This site on a retroviral-like aspartic protease from a Planctomycetota bacterium poses a mixed chemical problem. Aromatic and aliphatic side chains lie among charged groups and accessible strand backbone, so a binder has to cover greasy surface while replacing the hydrogen bonds that polar atoms make with water. All structures and binding effects here come from computation, not measurement.

Target sequence: MGLITKELTIIGTKGRRRVTALFDTGSTYTLIRESIASQIGEPMEMPEPKKFVTAVGDFRADRYLGTDVVLGRKRLFASAIAAPGLTEDFIVGTDFMQVWHIRLDPKRHRIILDPKAFKLKAVGARHRP

Starting minibinder, 67 residues: MFSEKSMQKLMQQFLQSLQHQLEEMKKEGDSPEELIETLKEQVEAFLKMMLKIFKLNSSDDDFVFNR

The two are predicted to dock like this:
Amino acid sequence: MGLITKELTIIGTKGRRRVTALFDTGSTYTLIRESIASQIGEPMEMPEPKKFVTAVGDFRADRYLGTDVVLGRKRLFASAIAAPGLTEDFIVGTDFMQVWHIRLDPKRHRIILDPKAFKLKAVGARHRP
Amino acid sequence: MFSEKSMQKLMQQFLQSLQHQLEEMKKEGDSPEELIETLKEQVEAFLKMMLKIFKLNSSDDDFVFNR
Repeated sequence: MGLITKELTIIGTKGRRRVTALFDTGSTYTLIRESIASQIGEPMEMPEPKKFVTAVGDFRADRYLGTDVVLGRKRLFASAIAAPGLTEDFIVGTDFMQVWHIRLDPKRHRIILDPKAFKLKAVGARHRP
Repeated sequence: MFSEKSMQKLMQQFLQSLQHQLEEMKKEGDSPEELIETLKEQVEAFLKMMLKIFKLNSSDDDFVFNR
């Protein structure tokens, strides 16, 4: 089964890097290879080490950072777990996809940023009498 | 404690990113309405991310006071 990958730029506080991003609905959290995290930003310690399950394996990690993901014309902030032992560059989890209303089209290998993502109060409060 | 310090640092990273994005949008001529909409979207997304990190920090353990 084909996984969706996309070449994109991520931007941290210390630099930016092109990465191969794997969009993984089997991962709740967004992960980044530890060496890349240190290259582009300043990883911060989590209170406790945790295990993170993904489609490509399980990883134990205790650090994370903020980074921007560039998709099209949009710059989308992400919290990414810096995982030692991750050989992929960047895994986009459902945490990111849900926050930014991203849907995947595996058949066409496309990533869809849903333009309907606006607050319920703007739609539901006044539109239906 | 140390989780609060880490969350403060993540917030600083987010604010730096947001400031840079808004400055680029102004330079490209985006309207004040577009700037405000971006600000709302980014802040809402950041708050949702903070809640997910908070849940991650507490998912396997008791409350912080139960050290």

The binder's first helix lays Leu10 and Phe14 against target Phe77, while its second runs past target Trp100, Val99 and Tyr64. Each variant is made from, and compared with, the best design so far, called the reference.

If Ala45Gly, Lys48Arg, Met49Thr and Asn66Ser are introduced, binding is predicted to improve. In the second helix, Arg48 keeps the lysine's contact with target Val99 and adds a hydrogen bond to its backbone. Gly45 and Thr49 give up close packing around target Trp100 and Phe77, and position 66 makes no lasting contact. The smaller side chains may let the helix settle differently, since the binder shifts, but no substitution is tested alone. All four enter the reference.

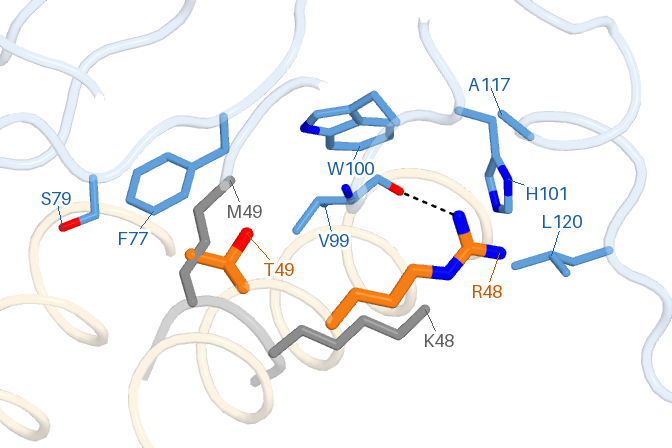
Met49Thr and Lys48Arg near target Phe77, Val99 and Trp100, with old side chains gray, new ones orange and target residues blue. In every panel, a dashed line is a polar contact in that particular model; the text goes by what most predictions agree on, which may be fewer bonds.

Under Gln42Ala and Arg48Tyr, the modelled interface becomes much weaker. Binder Gln42 hydrogen-bonds to the backbone of target Arg75, which an alanine side chain cannot do. Tyr48 still lies against target Val99 but lacks the arginine's backbone bond. Losing these polar anchors on the second helix plausibly explains the drop, and the reference stands.

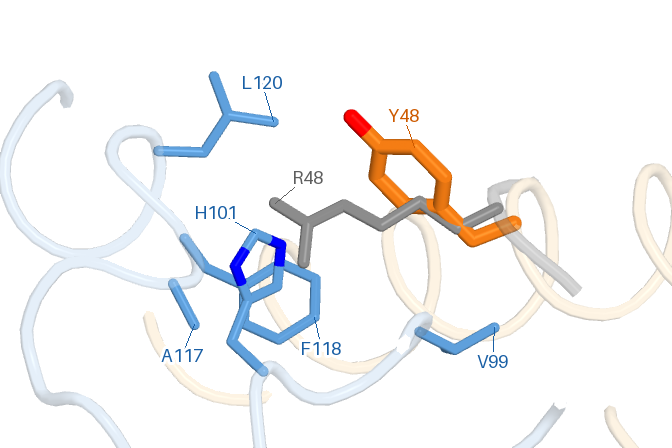
Arg48Tyr beside target Val99, His101 and Phe118.

According to the prediction, Met11Leu with Gln13Ala makes the binder worse at holding the target. Neither residue at position 11 engages the target steadily. Gln13, in the first helix, rests on target Thr13 and Met44 and bonds to the backbone of Glu42 and Gly66, whereas alanine meets only Phe77. The missing amide is the likelier cause.

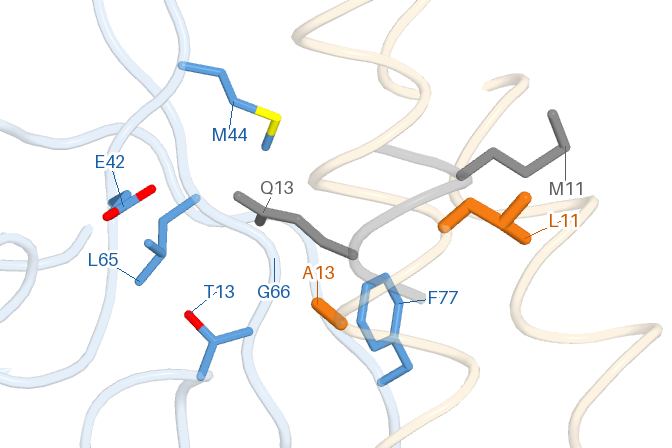
Gln13Ala and Met11Leu with target Thr13, Glu42, Gly66 and Phe77.

The Gln13Trp and Ile53Trp variant underperforms the reference in predicted binding. Trp13 spreads over target Ile11, Gly12, Thr13, Asp68 and Phe77. Trp53 reaches target Tyr29, Tyr64, Ser79 and Ile81, where isoleucine only grazes Ser79. The broader coverage apparently fails to repay the loss of the glutamine's backbone bonds, or the cost of fitting such large rings.

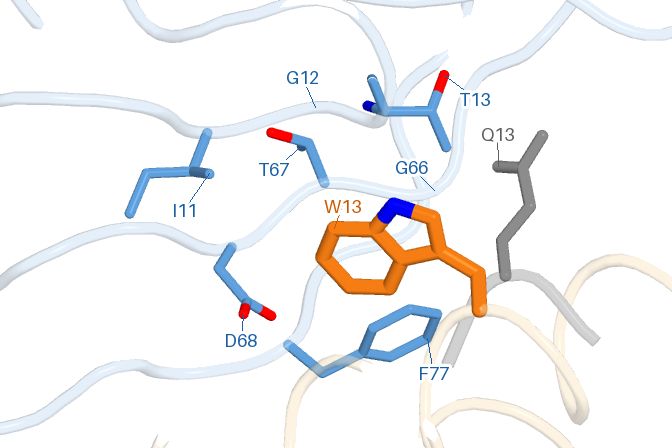
Gln13Trp among target Ile11, Thr13, Gly66, Asp68 and Phe77.

Under Phe14Ile and Glu41Asn, computed affinity moves sharply downward. In the reference, Phe14 sits against target Phe77, and Glu41 forms a salt bridge with target Lys74 while touching Phe118. The variant cannot be placed reliably, so its contacts are unknown. Removing the aromatic ring, the negative charge or both could be responsible.

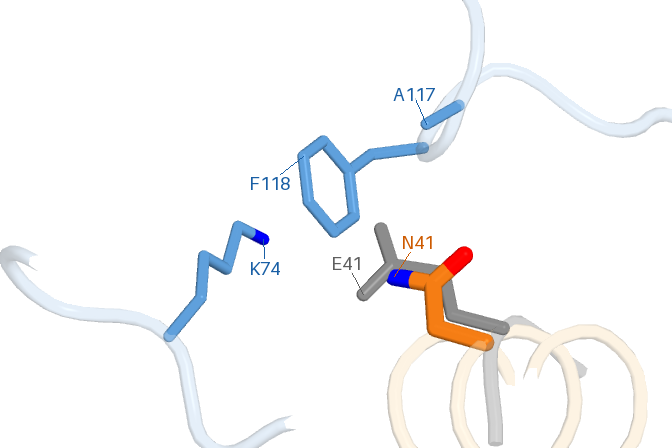
Glu41Asn near target Lys74 and Phe118, with the variant overlaid on the reference pose.

If Glu24Trp and Glu44Trp are introduced, binding is expected to weaken. Binder Glu24 pairs with target Arg16 and Arg75, but tryptophan there finds no stable partner. Trp44 merely brushes target Lys121, from a position previously out of steady contact. The binder seems to surrender charge pairing for almost no packing.

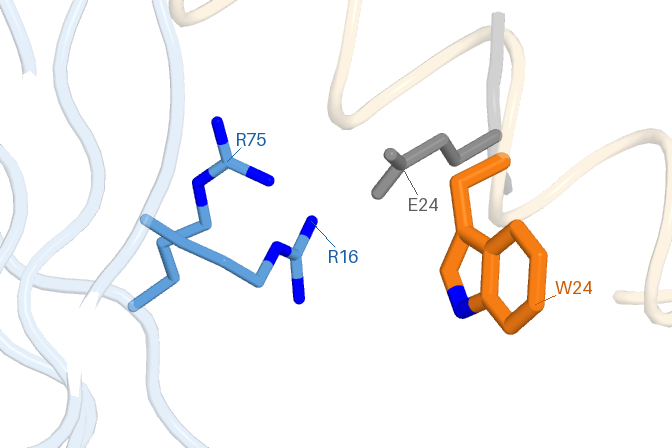
Glu24Trp beside target Arg16 and Arg75.

Under Ser6Ala and Leu10Ile, the predicted interface becomes weaker. Ser6 packs against target Tyr64 and makes a backbone hydrogen bond with it, while Ala6 only skims the surface. Ile10 retains the leucine's target partners, Met44, Tyr64 and Phe77. The binder shifts and its Gln13 loses the bond to target Glu42, suggesting that even conservative substitutions can unseat the first helix.

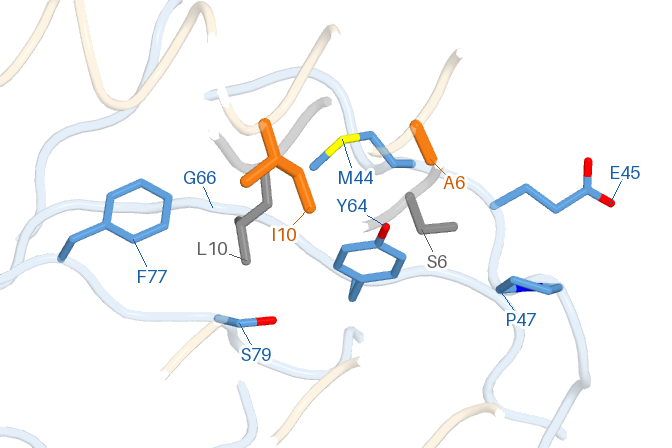
Leu10Ile and Ser6Ala near target Met44, Tyr64 and Phe77.

According to the prediction, Glu24Tyr, Glu41Leu, Gly45Phe and Arg48Asn together make the binder far worse at holding the target. They remove the carboxylates that pair with target Arg16, Arg75 and Lys74, along with the arginine that bonds to Val99. They also put a ring where glycine lies close to target Val99 and Trp100. Crowding and lost polar contacts are both plausible, but no dependable bound structure emerges to distinguish them.

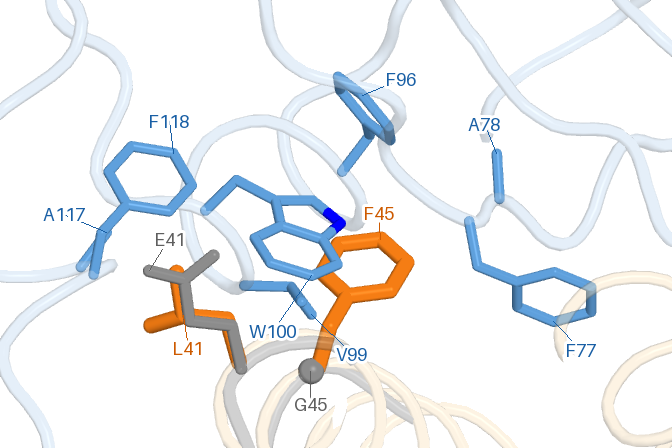
Gly45Phe and Glu41Leu near target Val99, Trp100 and Phe118, with the variant overlaid on the reference pose.

The Phe14Leu and Gln42Glu variant falls far short of the reference in computed binding. Its placement is uncertain, so only the old contacts offer clues. Leucine lacks the ring that meets target Phe77, and a charged glutamate cannot donate a hydrogen bond to the backbone of target Arg75 as glutamine can. Either loss may matter.

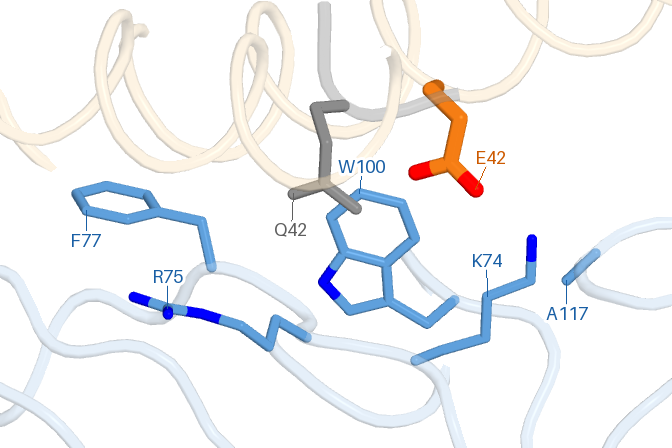
Gln42Glu near target Lys74, Arg75 and Trp100.

Under Met1Leu, Ser6Lys, Leu10Asn and Glu24Asp, predicted affinity drops steeply. Polar Asn10 makes only glancing contact with target Met44, Tyr64 and Phe77, the hydrophobic patch that leucine covers. The shorter Asp24 loses the salt bridges to target Arg16 and Arg75. Lys6 trades target Tyr64 for a bond to the Glu45 backbone, and position 1 loses a faint touch on target Pro47. The damage may well be shared.

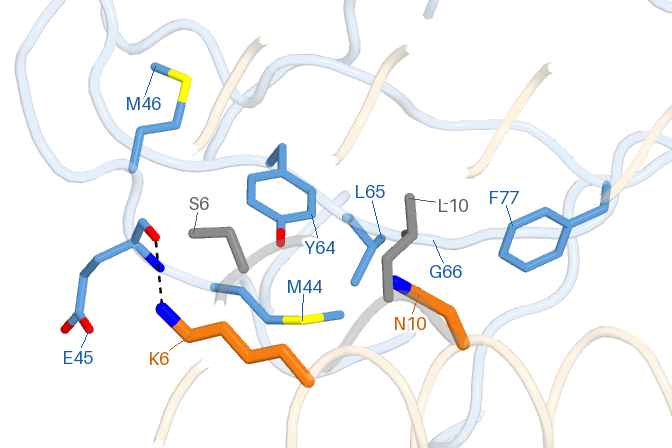
Leu10Asn and Ser6Lys with target Met44, Glu45, Tyr64 and Phe77.

If Lys52Ile and Val64Ile are introduced, binding is predicted to improve greatly. Lys52, in the second helix, lies against target Asp95 and hydrogen-bonds to Gln98. Isoleucine gives up that bond, keeps Asp95 and gains target Tyr29, whose ring suits a branched hydrocarbon. The binder shifts, its Lys9 pairing with target Glu42 and its Gln21 bonding to the Arg75 backbone. Binder position 64 has no lasting contact, so Ile52 is the likelier contributor, though it is not isolated. Both substitutions join the reference.

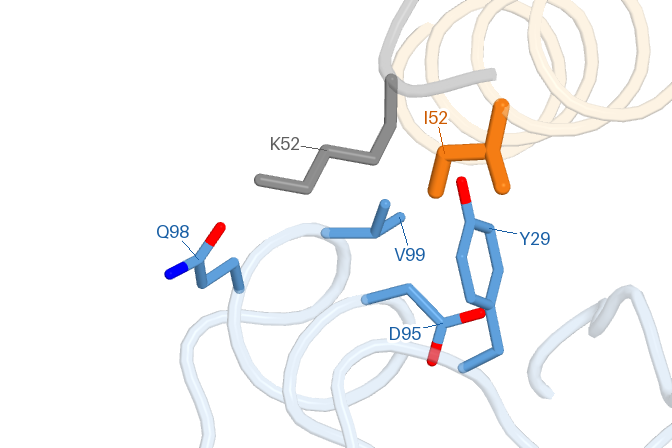
Lys52Ile among target Tyr29, Asp95, Gln98 and Val99.

Under Phe63Val and Phe65Pro, the modelled interface becomes neither appreciably stronger nor weaker. Both positions belong to the binder's third helix, and neither holds the target before or after. The salt bridge from Lys9 to target Glu42 disappears, which suggests that it contributes little. Neither substitution is kept.

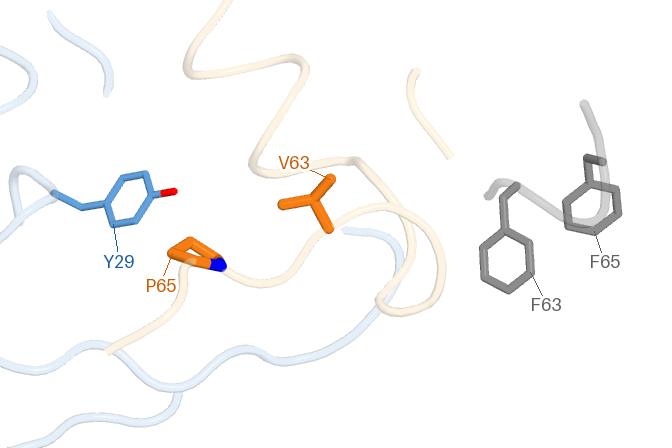
Phe63Val and Phe65Pro with target Tyr29, the old binder overlaid on the new pose.

According to the prediction, Ser17Ala with Ile53Phe leaves the binder much worse at holding the target. Alanine lacks the hydroxyl through which Ser17 bonds to target Asp68. Ile53 sits against target Tyr64 and Ser79, whereas Phe53 exchanges Tyr64 for Tyr29 as the binder moves. A lost hydrogen bond and an awkward ring could both contribute.

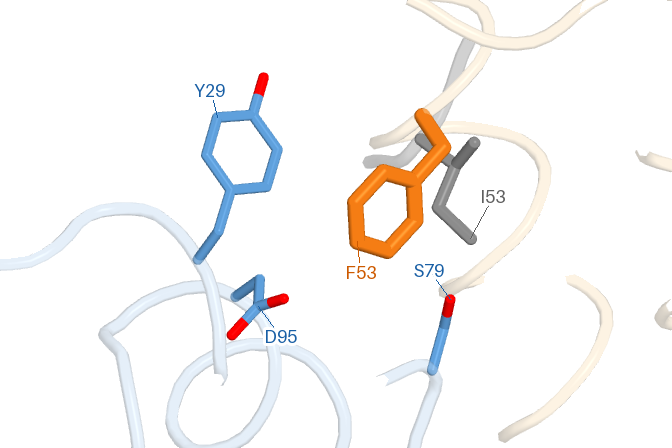
Ile53Phe near target Tyr29, Ser79 and Asp95, the old binder overlaid on the new pose.

The Gln21Asn and Ile53Phe variant trails the reference in predicted binding. Asn21 preserves the bond to the backbone of target Arg75 and adds packing against Lys74 and Arg75. Phe53 keeps target Tyr64 but loses Ser79. Salt bridges from binder Lys9, Asp30 and Glu41 also vanish, so this variant alone leaves the cause open.

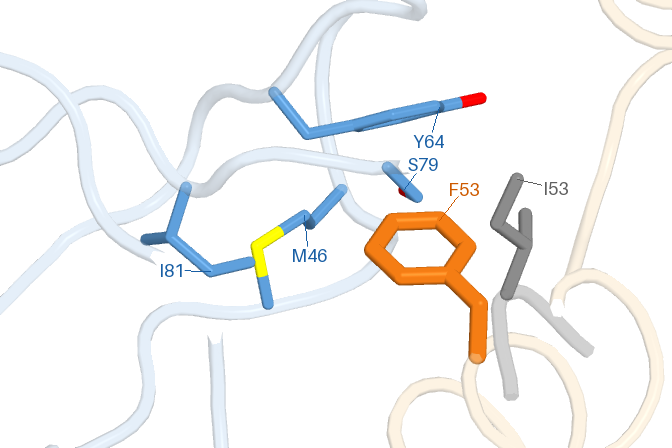
Ile53Phe among target Met46, Tyr64, Ser79 and Ile81.

Under Gln21Asn and Arg67Asn, computed affinity hardly moves, and the reference is retained. Asn21 again bonds to the backbone of target Arg75, while the binder's terminal residue has no steady partner in either form. The same salt bridges vanish without evident cost, which points to Phe53 as the liability in the preceding variant.

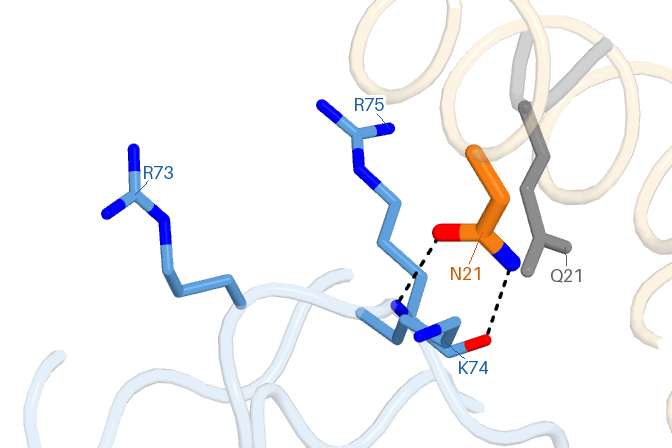
Gln21Asn beside target Arg73, Lys74 and Arg75.

If Gln13Ala and Gln21Asn are introduced, binding is expected to weaken greatly. Ala13 retains target Phe77 but loses Thr13 and the bond to the Gly66 backbone. Asn21 keeps its bond to target Arg75, although binder Gln42 lets go of that residue. Since Asn21 is tolerated in the preceding variant, the loss of Gln13 probably drives the decline.

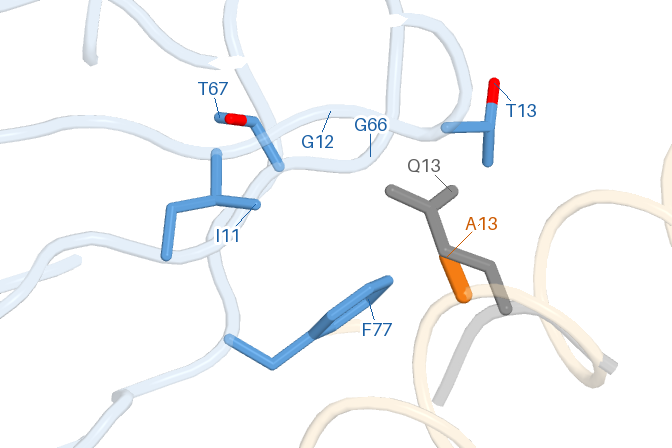
Gln13Ala near target Thr13, Gly66 and Phe77.

Under Leu10Phe and Ile53Leu, the predicted interface becomes weaker. Leu10 contacts only target Met44 in this reference, while Phe10 also reaches Tyr64, Leu65, Gly66, Phe77 and Ser79. Leu53 keeps the isoleucine's partners. The binder shifts, however, and its Gln13 and Thr49 both leave target Phe77, so the new packing may displace contacts that fit better.

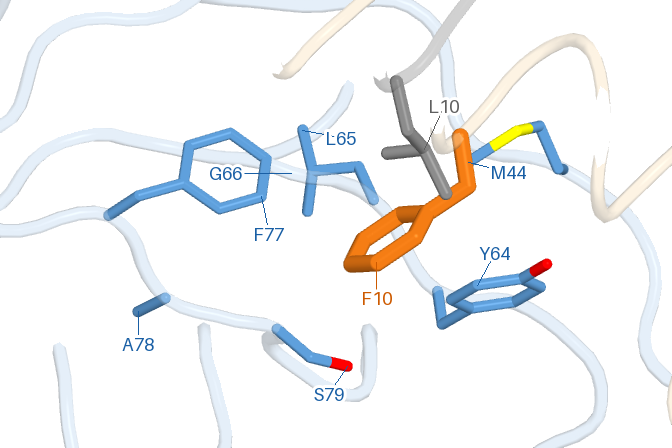
Leu10Phe among target Met44, Tyr64, Gly66 and Phe77.

The Gln42Ser and Ile53Phe variant greatly underperforms the reference in modelled binding. Gln42 bonds to the backbone of target Arg75 and leans on Trp100, whereas the short serine only grazes Trp100. Phe53 keeps target Tyr64 and Ser79 here, but the binder moves and its Gln21 also loses the Arg75 bond. Release of that strand probably adds to any cost of the ring.

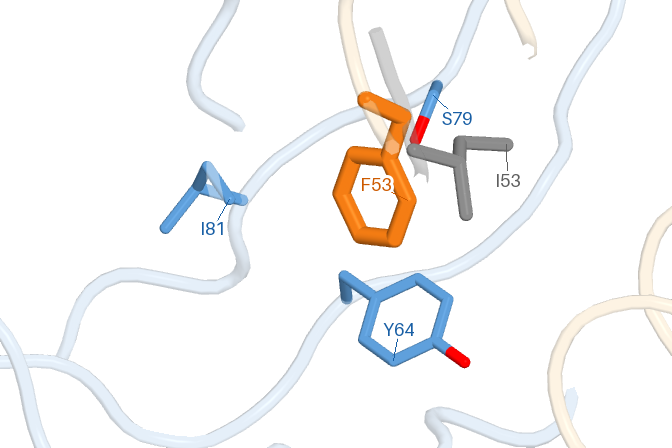
Ile53Phe beside target Tyr64, Ser79 and Ile81.

The best design overall carries Ala45Gly, Lys48Arg, Met49Thr, Lys52Ile, Val64Ile and Asn66Ser. It is predicted to bind far better than the starting binder, and its interface is modelled with confidence.

Final sequence: MFSEKSMQKLMQQFLQSLQHQLEEMKKEGDSPEELIETLKEQVEGFLRTMLIIFKLNSSDDDFIFSR

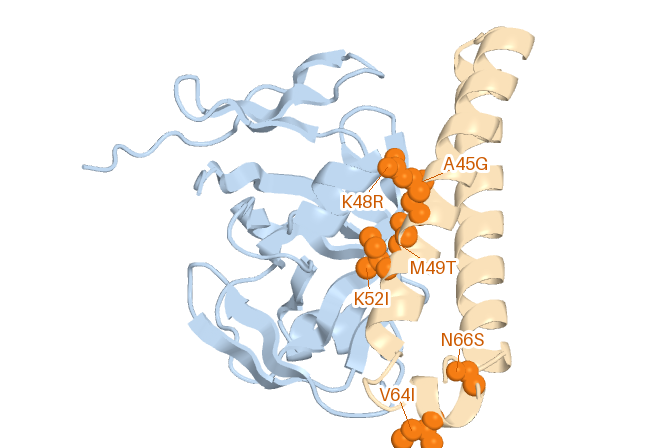
The whole final complex, with the target pale blue, the binder pale orange and side chains that differ from the start as orange spheres.

For this target, the predictions favor closely fitting hydrophobic groups bordered by hydrogen bonds to strand backbone. The clearest polar preferences are binder Gln13, at target Gly66, and binder Gln42, at target Arg75. Position 21 accepts either glutamine or asparagine. Ser17 against target Asp68 and Phe14 against target Phe77 also look worth keeping, although both are changed only alongside other positions.

Elsewhere the favored binder has leucine at 10 against target Met44, small residues at 45 and 49, and arginine at 48 beside target Val99. Isoleucines at 52 and 53 cover target Tyr29, Tyr64 and Ser79, next to the broadly packed but untested binder Leu56. Acidic side chains suit the target's basic stretch from Arg73 to Arg75, though some salt bridges appear dispensable, and the binder's C-terminal end tolerates change. The predictions discourage removing the amides that bond to backbone, making position 10 polar, or putting bulky aromatics at 10, 13, 45 or 53 simply to touch more surface.